# Reading replacements in a nanobody against a bacterial cupin

The target is a bacterial cupin type-2 domain-containing protein: MILDFNKMPTLKWANFRGGEKDTVVRMYKDTDNRIMFMKLEPGASIGYHRHEDCSEIMYILQGVASAVYDGVEEELQAGMCGYCPKGHSHGMANKGEEDLVFFSVVSEHGAPGGAQEERSRVQNADENKKKKGDTL

The starting nanobody, numbered sequentially along its chain, is: QVQLVETGGGLVQPGGSLKLSCAASGSVDEIYIMGWYRQAPGKQRELVATMQLGGITYSEDSVKGRFTISRDNAKNTVYLQMNSLKPEDTAVYYCNAEPLTDPDINYWGQGTQVTVSS

Computed backbone of the complex, before any changes:
Amino acid sequence: MILDFNKMPTLKWANFRGGEKDTVVRMYKDTDNRIMFMKLEPGASIGYHRHEDCSEIMYILQGVASAVYDGVEEELQAGMCGYCPKGHSHGMANKGEEDLVFFSVVSEHGAPGGAQEERSRVQNADENKKKKGDTL
Amino acid sequence: QVQLVETGGGLVQPGGSLKLSCAASGSVDEIYIMGWYRQAPGKQRELVATMQLGGITYSEDSVKGRFTISRDNAKNTVYLQMNSLKPEDTAVYYCNAEPLTDPDINYWGQGTQVTVSS
Repeated sequence: MILDFNKMPTLKWANFRGGEKDTVVRMYKDTDNRIMFMKLEPGASIGYHRHEDCSEIMYILQGVASAVYDGVEEELQAGMCGYCPKGHSHGMANKGEEDLVFFSVVSEHGAPGGAQEERSRVQNADENKKKKGDTL
Repeated sequence: QVQLVETGGGLVQPGGSLKLSCAASGSVDEIYIMGWYRQAPGKQRELVATMQLGGITYSEDSVKGRFTISRDNAKNTVYLQMNSLKPEDTAVYYCNAEPLTDPDINYWGQGTQVTVSS
């Protein structure tokens, strides 16, 4: 099966996970995976959040990600892969001058149909993530 | 907000057919994915089939070749054509919609019972 992101509609997720500006996304989703081609313009970010019943990989194609993993700051350059295992927390920001472009897979490890709602509820209830998101 | 209403559930014999409908109302222009989940007694809710904006579809392996998802854009309605029904297909079937704006927000219908009696 071929996923051609160039043929997918472009999504814009405003303030994703409590971050800044838009996360630009092209996405395929099934039971097991959310498979995404993603972009953050300069100053955009994905807020700090916990993965309860999933894990995420993020392979950097262009630019530099200013990331946080379990409270520890990380820098991801093109060719690096960020990994957030199930039960861990992360976020990332584009603090650079060029677009941050990455490939991402969120792999489901929990009950079918419930895992993404669980993440959303946890993310929306954590006021501390908004403060940390501003530093990422 | 998006509201979802399912119709078309019922009792059918093994090998029979049903067509489920899910009509969306409200902020329908924000919908990216529509689809069907099912929940059998004592089991967790499982994905059955989805249709993304742009026409990409997914179906679980257990229903491939038997179930077909389709959409009437003029009515903001998705359908699930269920053929060759088996007792294992007995469940409450839920319509689901995901918005363009946040992948973690889901809208759910109330569910419609499908019973395949042996």

Every structure here is modelled, and every binding outcome is a prediction drawn from those models rather than a measurement.

## 1. Position 53

Is binding increased, decreased or unchanged by Leu53→Met in the nanobody's CDR2? It is predicted to be about unchanged, so the starting design remains the incumbent. Both hydrophobic side chains rest on target Pro9. The pose shifts, and binder Glu98 and Leu100 stop packing against target Lys29 and Leu11, at little apparent cost.

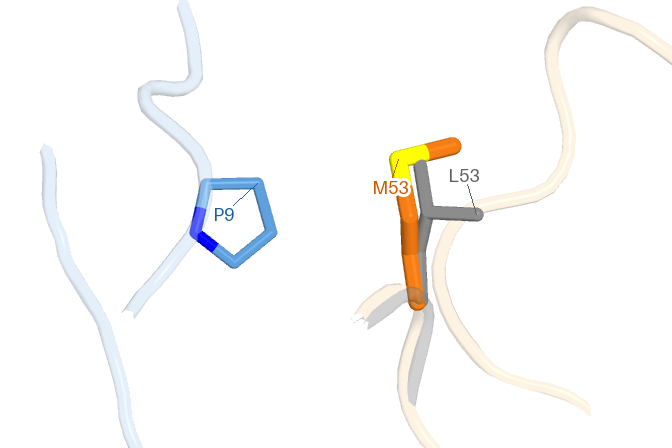
Leu53→Met beside target Pro9, with the old binder overlaid on the new pose, the old side chain gray, the new one orange and the target blue. These views use one predicted model apiece and draw its polar contacts as dashes; the description keeps to bonds found in a majority of the models.

## 2. Positions 32, 33, 58 and 103

How does predicted affinity respond to Tyr32→Glu/Ile33→Val/Tyr58→Lys/Pro103→Val? It falls sharply, and the incumbent stays. The original residues span all three CDRs, covering target Pro9, Leu11 and Met27 (position 32), Lys29 (33), Asp30 (58), and Trp13, Phe16 and Arg34 (103). This design cannot be placed reliably. Charged glutamate plausibly suits a hydrophobic patch poorly, but any of the four could be responsible.

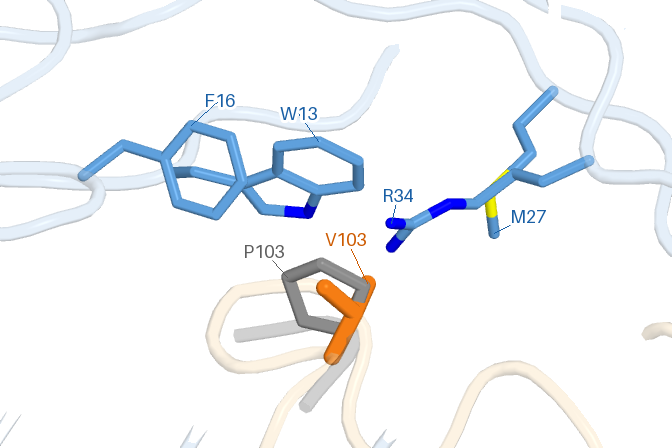
Pro103→Val, overlaid on the earlier pose, near target Trp13, Phe16 and Arg34.

## 3. Positions 102 and 106

Does Asp102→Trp/Asn106→His in CDR3 weaken or strengthen binding? It greatly weakens predicted binding and is set aside. Binder Asp102 only grazes target Trp13, and Asn106 has no consistent partner. With no dependable pose for the new design, contacts cannot explain the loss, though bulky tryptophan might disturb the loop.

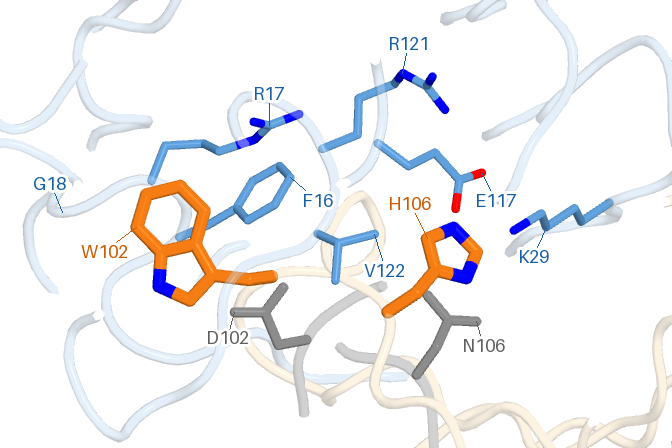
Asp102→Trp/Asn106→His, with target residues including Phe16, Arg17 and Lys29.

## 4. Position 32

Does Tyr32→Phe in CDR1 leave binding increased, decreased or unchanged? Predicted binding increases, making this the incumbent. Tyrosine packs against target Pro9, Leu11 and Met27 and hydrogen-bonds to the Met27 backbone. In a shifted pose, phenylalanine keeps only the Leu11 and Met27 packing. These greasy neighbours may prefer a plain ring, since a hydrogen bond does not always repay the cost of stripping water from a hydroxyl.

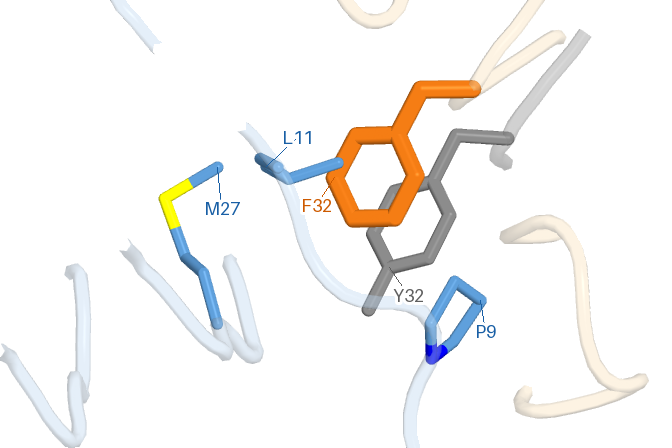
Tyr32→Phe among target Pro9, Leu11 and Met27.

## 5. Position 56

What happens to predicted affinity with Ile56→Leu in CDR2? It rises, and the replacement joins Phe32 in the incumbent. Both isomers lie against target Met8 and Tyr28, so the contacts alone do not explain the gain. Leucine branches farther from the backbone and may fit better as the pose adjusts.

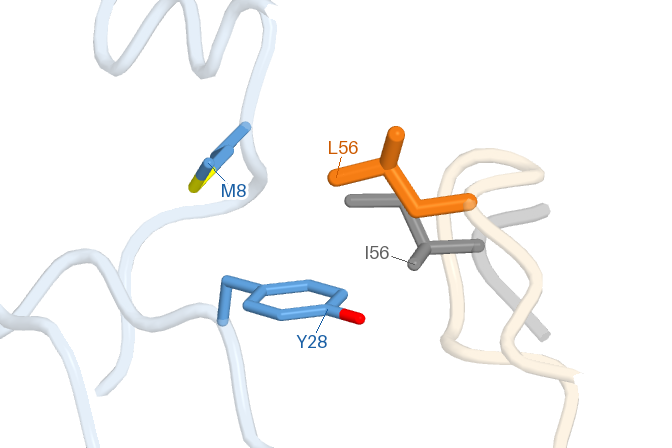
Ile56→Leu beside target Met8 and Tyr28.

## 6. Positions 53, 100, 101 and 104

Is binding weaker or stronger with Leu53→Asn/Leu100→Phe/Thr101→Val/Asp104→Glu? It is predicted to be much weaker, so the incumbent stands. Asn53 still meets target Pro9. In CDR3, Phe100 keeps the backbone hydrogen bond to target Trp13 and adds packing on Leu11, Val101 remains peripheral, and Glu104 preserves the salt bridge to target Arg17. Binder Tyr58 even gains a hydrogen bond to target Thr31. Nothing here accounts for the drop: extra contacts need not mean a better design.

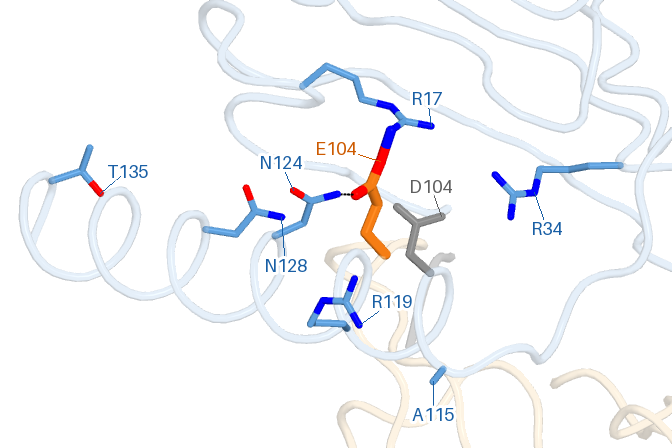
Asp104→Glu, with target residues including Arg17 and Arg34.

## 7. Positions 58, 100, 105 and 106

How would you classify binding after Tyr58→Gln/Leu100→Pro/Ile105→Leu/Asn106→His: increased, decreased or unchanged? The prediction is roughly unchanged, and none is kept. Gln58 retains tyrosine's packing on target Asp30 and adds hydrogen bonds to Thr31. Pro100, lacking an amide hydrogen, trades the backbone bond to target Trp13 for packing. Binder Pro103 moves from target Trp13 and Phe16 to Arg34, while positions 105 and 106 make little or no contact. Gains and losses may cancel.

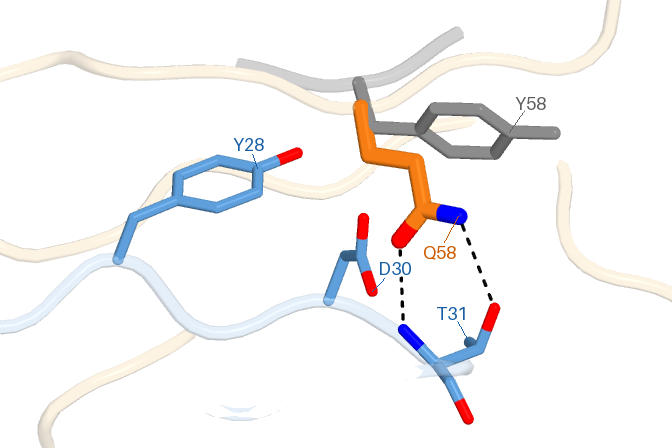
Tyr58→Gln near target Tyr28, Asp30 and Thr31, with the old binder overlaid on the new pose.

## 8. Positions 32, 33, 52 and 56

Which way does predicted affinity move with Phe32→Tyr/Ile33→Leu/Gln52→Leu/Leu56→Ile? It drops steeply, no trustworthy pose emerges, and the incumbent stays. Two replacements undo earlier gains, and a third reshapes the side chain lying on target Lys29. Gln52, in CDR2, hydrogen-bonds to the backbone of target Met27 and Lys29, which leucine's side chain cannot do. That loss is a reasonable suspect, although it is not isolated.

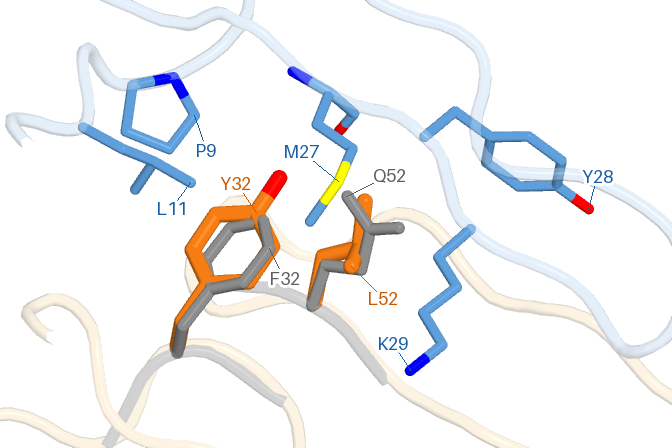
Phe32→Tyr/Gln52→Leu, overlaid on the earlier pose, near target Leu11, Met27, Tyr28 and Lys29.

## 9. Position 53

Does Leu53→Ile weaken or strengthen binding? It severely weakens predicted binding, so leucine stays. Isoleucine still touches target Pro9 in a shifted pose, leaving the result unexplained by contacts. Since methionine is tolerated here, one inference is that branching next to the backbone strains CDR2.

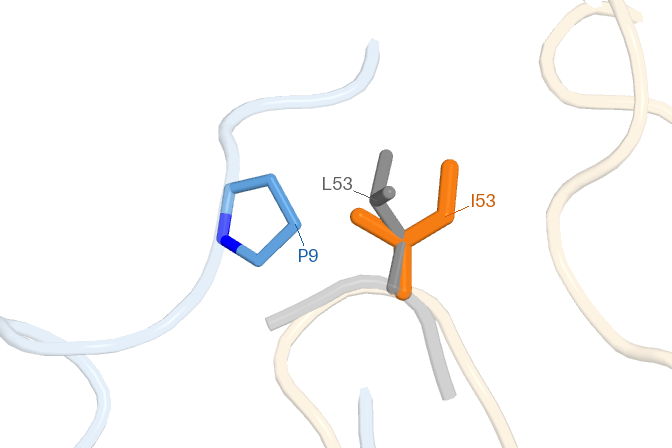
Leu53→Ile beside target Pro9.

## 10. Positions 100 and 106

With Leu100→Ala/Asn106→His, is binding increased, decreased or unchanged? It is predicted to increase, and both replacements enter the incumbent. Ala100 keeps the hydrogen bond to target Trp13, which uses the binder's backbone and needs no large side chain. Position 106 goes from brushing target Gln116 to brushing Lys29 and Gln123, and binder Leu53 eases off target Pro9. Neither replacement can take sole credit, but histidine's acceptance here points toward Trp102 as the trouble in design 3.

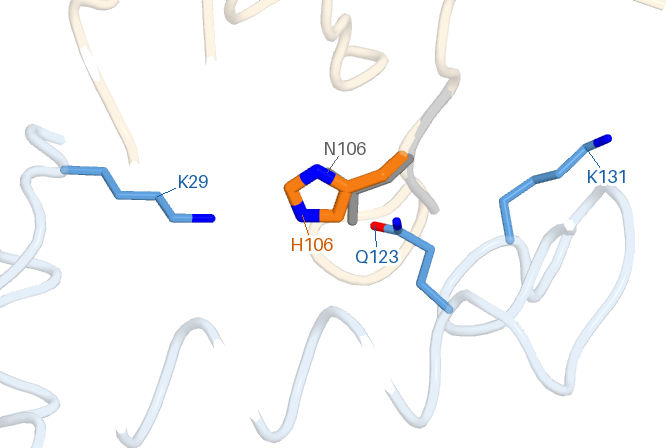
Asn106→His near target Lys29, Gln123 and Lys131, with the old binder overlaid on the new pose.

## 11. Position 57

What change in predicted affinity follows Thr57→Lys in CDR2? It holds about steady, and threonine is retained. Either residue only skims target Tyr28, so the new charge has no evident partner. The shifted pose also brings binder Asp104 near target Glu118, a pairing of like charges with no clear net penalty.

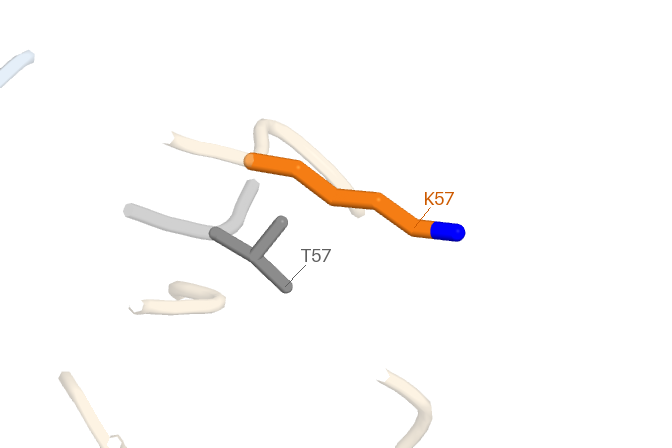
Thr57→Lys, with no target residue close enough to be drawn.

## 12. Positions 33, 34, 53 and 58

Does Ile33→Leu/Met34→Tyr/Leu53→Ser/Tyr58→Gly weaken or strengthen binding? It strengthens predicted binding, and all four pass into the incumbent. Leu33 keeps the packing on target Lys29, position 34 still lacks a steady partner, and Ser53 stays at the fringe of target Pro9. Gly58 gives up tyrosine's packing on target Asp30 and Thr31 and its hydrogen bond to Thr31.

In exchange, binder Thr50 packs on target Asp30 and hydrogen-bonds to the Lys29 backbone, while binder Thr57 bonds through its own backbone to target Tyr28. Removing the ring may let CDR2 settle against this target strand, though the four effects cannot be separated.

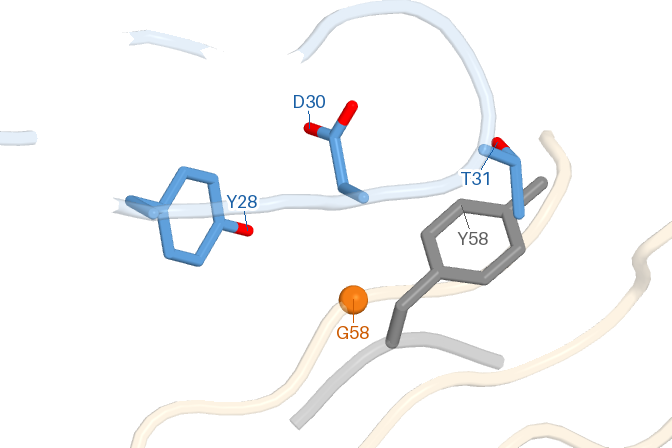
Tyr58→Gly beside target Tyr28, Asp30 and Thr31.

## 13. Positions 32, 50, 52 and 102

Would you call binding increased, decreased or unchanged after Phe32→Met/Thr50→Lys/Gln52→Val/Asp102→Lys? Predicted binding is greatly decreased, with no credible pose, so the incumbent remains. The design removes the ring covering target Pro9, Leu11 and Met27 and replaces both residues that hydrogen-bond to the Lys29 backbone. It also reverses a peripheral charge near target Trp13 and Phe16. Two new lysines may be unwelcome on a face bearing Arg17, Lys29 and Arg34, but no single cause is established.

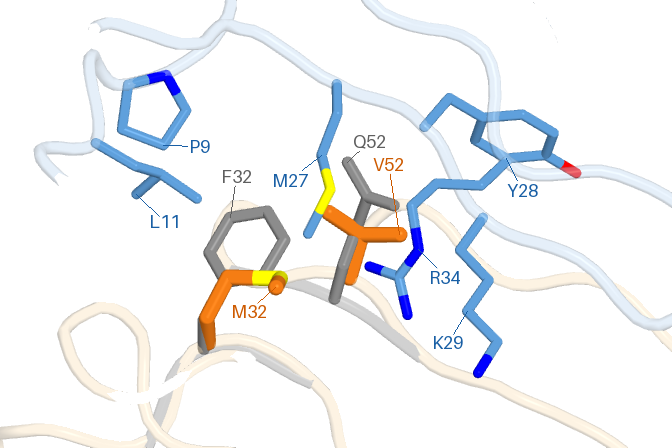
Phe32→Met/Gln52→Val, overlaid on the earlier pose, near target Pro9, Leu11, Met27 and Lys29.

## 14. Positions 58 and 105

How does Gly58→Ile/Ile105→Gln change predicted affinity? It falls a long way, and neither replacement is kept. Ile58 gains packing on target Tyr28 and Asp30, but binder Thr50 loses its hold on Lys29 and Asp30, and binder Leu33 leaves Lys29. Gln105 also forfeits isoleucine's packing on target Lys130. Refilling position 58 may undo the close fit of design 12, although the CDR3 replacement could contribute.

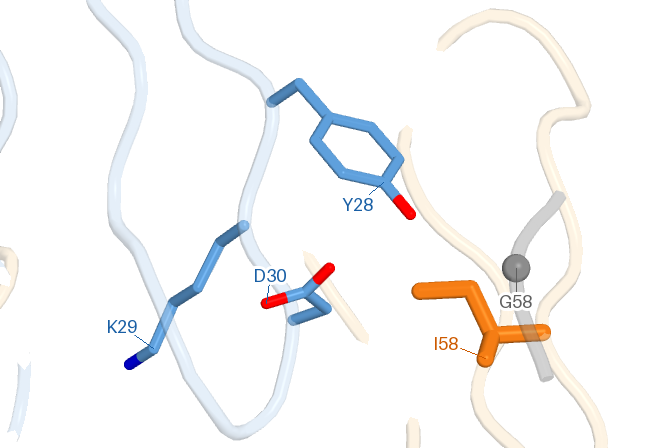
Gly58→Ile beside target Tyr28, Lys29 and Asp30.

## 15. Position 102

Does Asp102→Ser make binding weaker or stronger? Neither: it is predicted to stay about level, and the incumbent is retained. Aspartate lightly touches target Trp13 and Phe16, and serine only Trp13, suggesting that this charge is dispensable. Elsewhere, binder Glu98 loses its salt bridge to target Lys29, while framework Gln44 meets target Glu117.

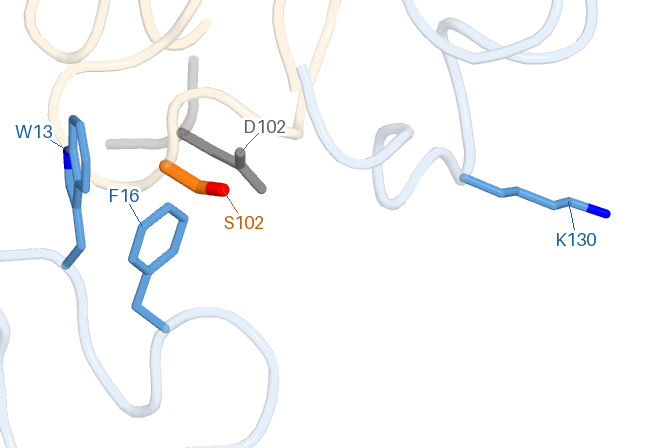
Asp102→Ser near target Trp13, Phe16 and Lys130.

## What the predictions favor

Design 12 is the best overall, with a confidently modelled interface and far stronger predicted binding than the start: QVQLVETGGGLVQPGGSLKLSCAASGSVDEIFLYGWYRQAPGKQRELVATMQSGGLTGSEDSVKGRFTISRDNAKNTVYLQMNSLKPEDTAVYYCNAEPATDPDIHYWGQGTQVTVSS

It carries Tyr32→Phe/Ile33→Leu/Met34→Tyr/Leu53→Ser/Ile56→Leu/Tyr58→Gly/Leu100→Ala/Asn106→His.

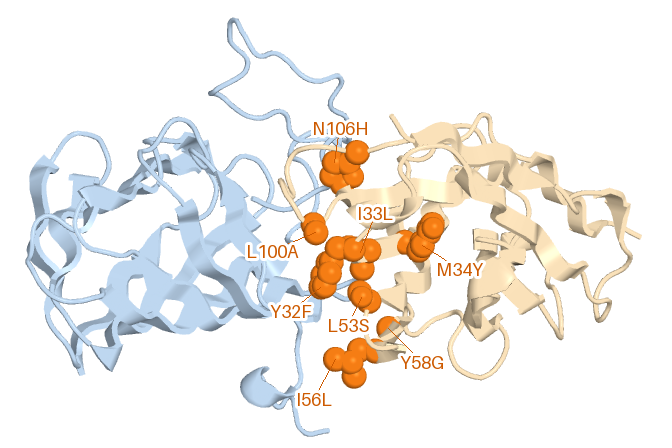
The final complex, with the target pale blue, the binder pale orange and side chains differing from the start as orange spheres.

The predictions favor hydrophobic cover around the target's Met27–Lys29 strand: binder Phe32 on Pro9, Leu11 and Met27, Leu33 on Lys29, and Leu56 on Tyr28. Only the preferences at 32 and 56 rest on single replacements. Polar Thr50 and Gln52 and the backbone of Thr57 hydrogen-bond along that strand, apparently helped by glycine at 58.

In CDR3, the models favor acidic partners for the target's basic residues, with binder Glu98 pairing with Lys29 and Arg34, and Asp104 with Arg17. Small Ala100 suffices for the backbone bond to target Trp13, while binder Pro103 rests on target Trp13 and Phe16, and Ile105 on Lys130.

The clearest thing to avoid is isoleucine at 53. Designs that replace Gln52 with a hydrophobic residue, strip the ring from 32, or put isoleucine at 58 or tryptophan at 102 also fare badly in the predictions, though always alongside other replacements.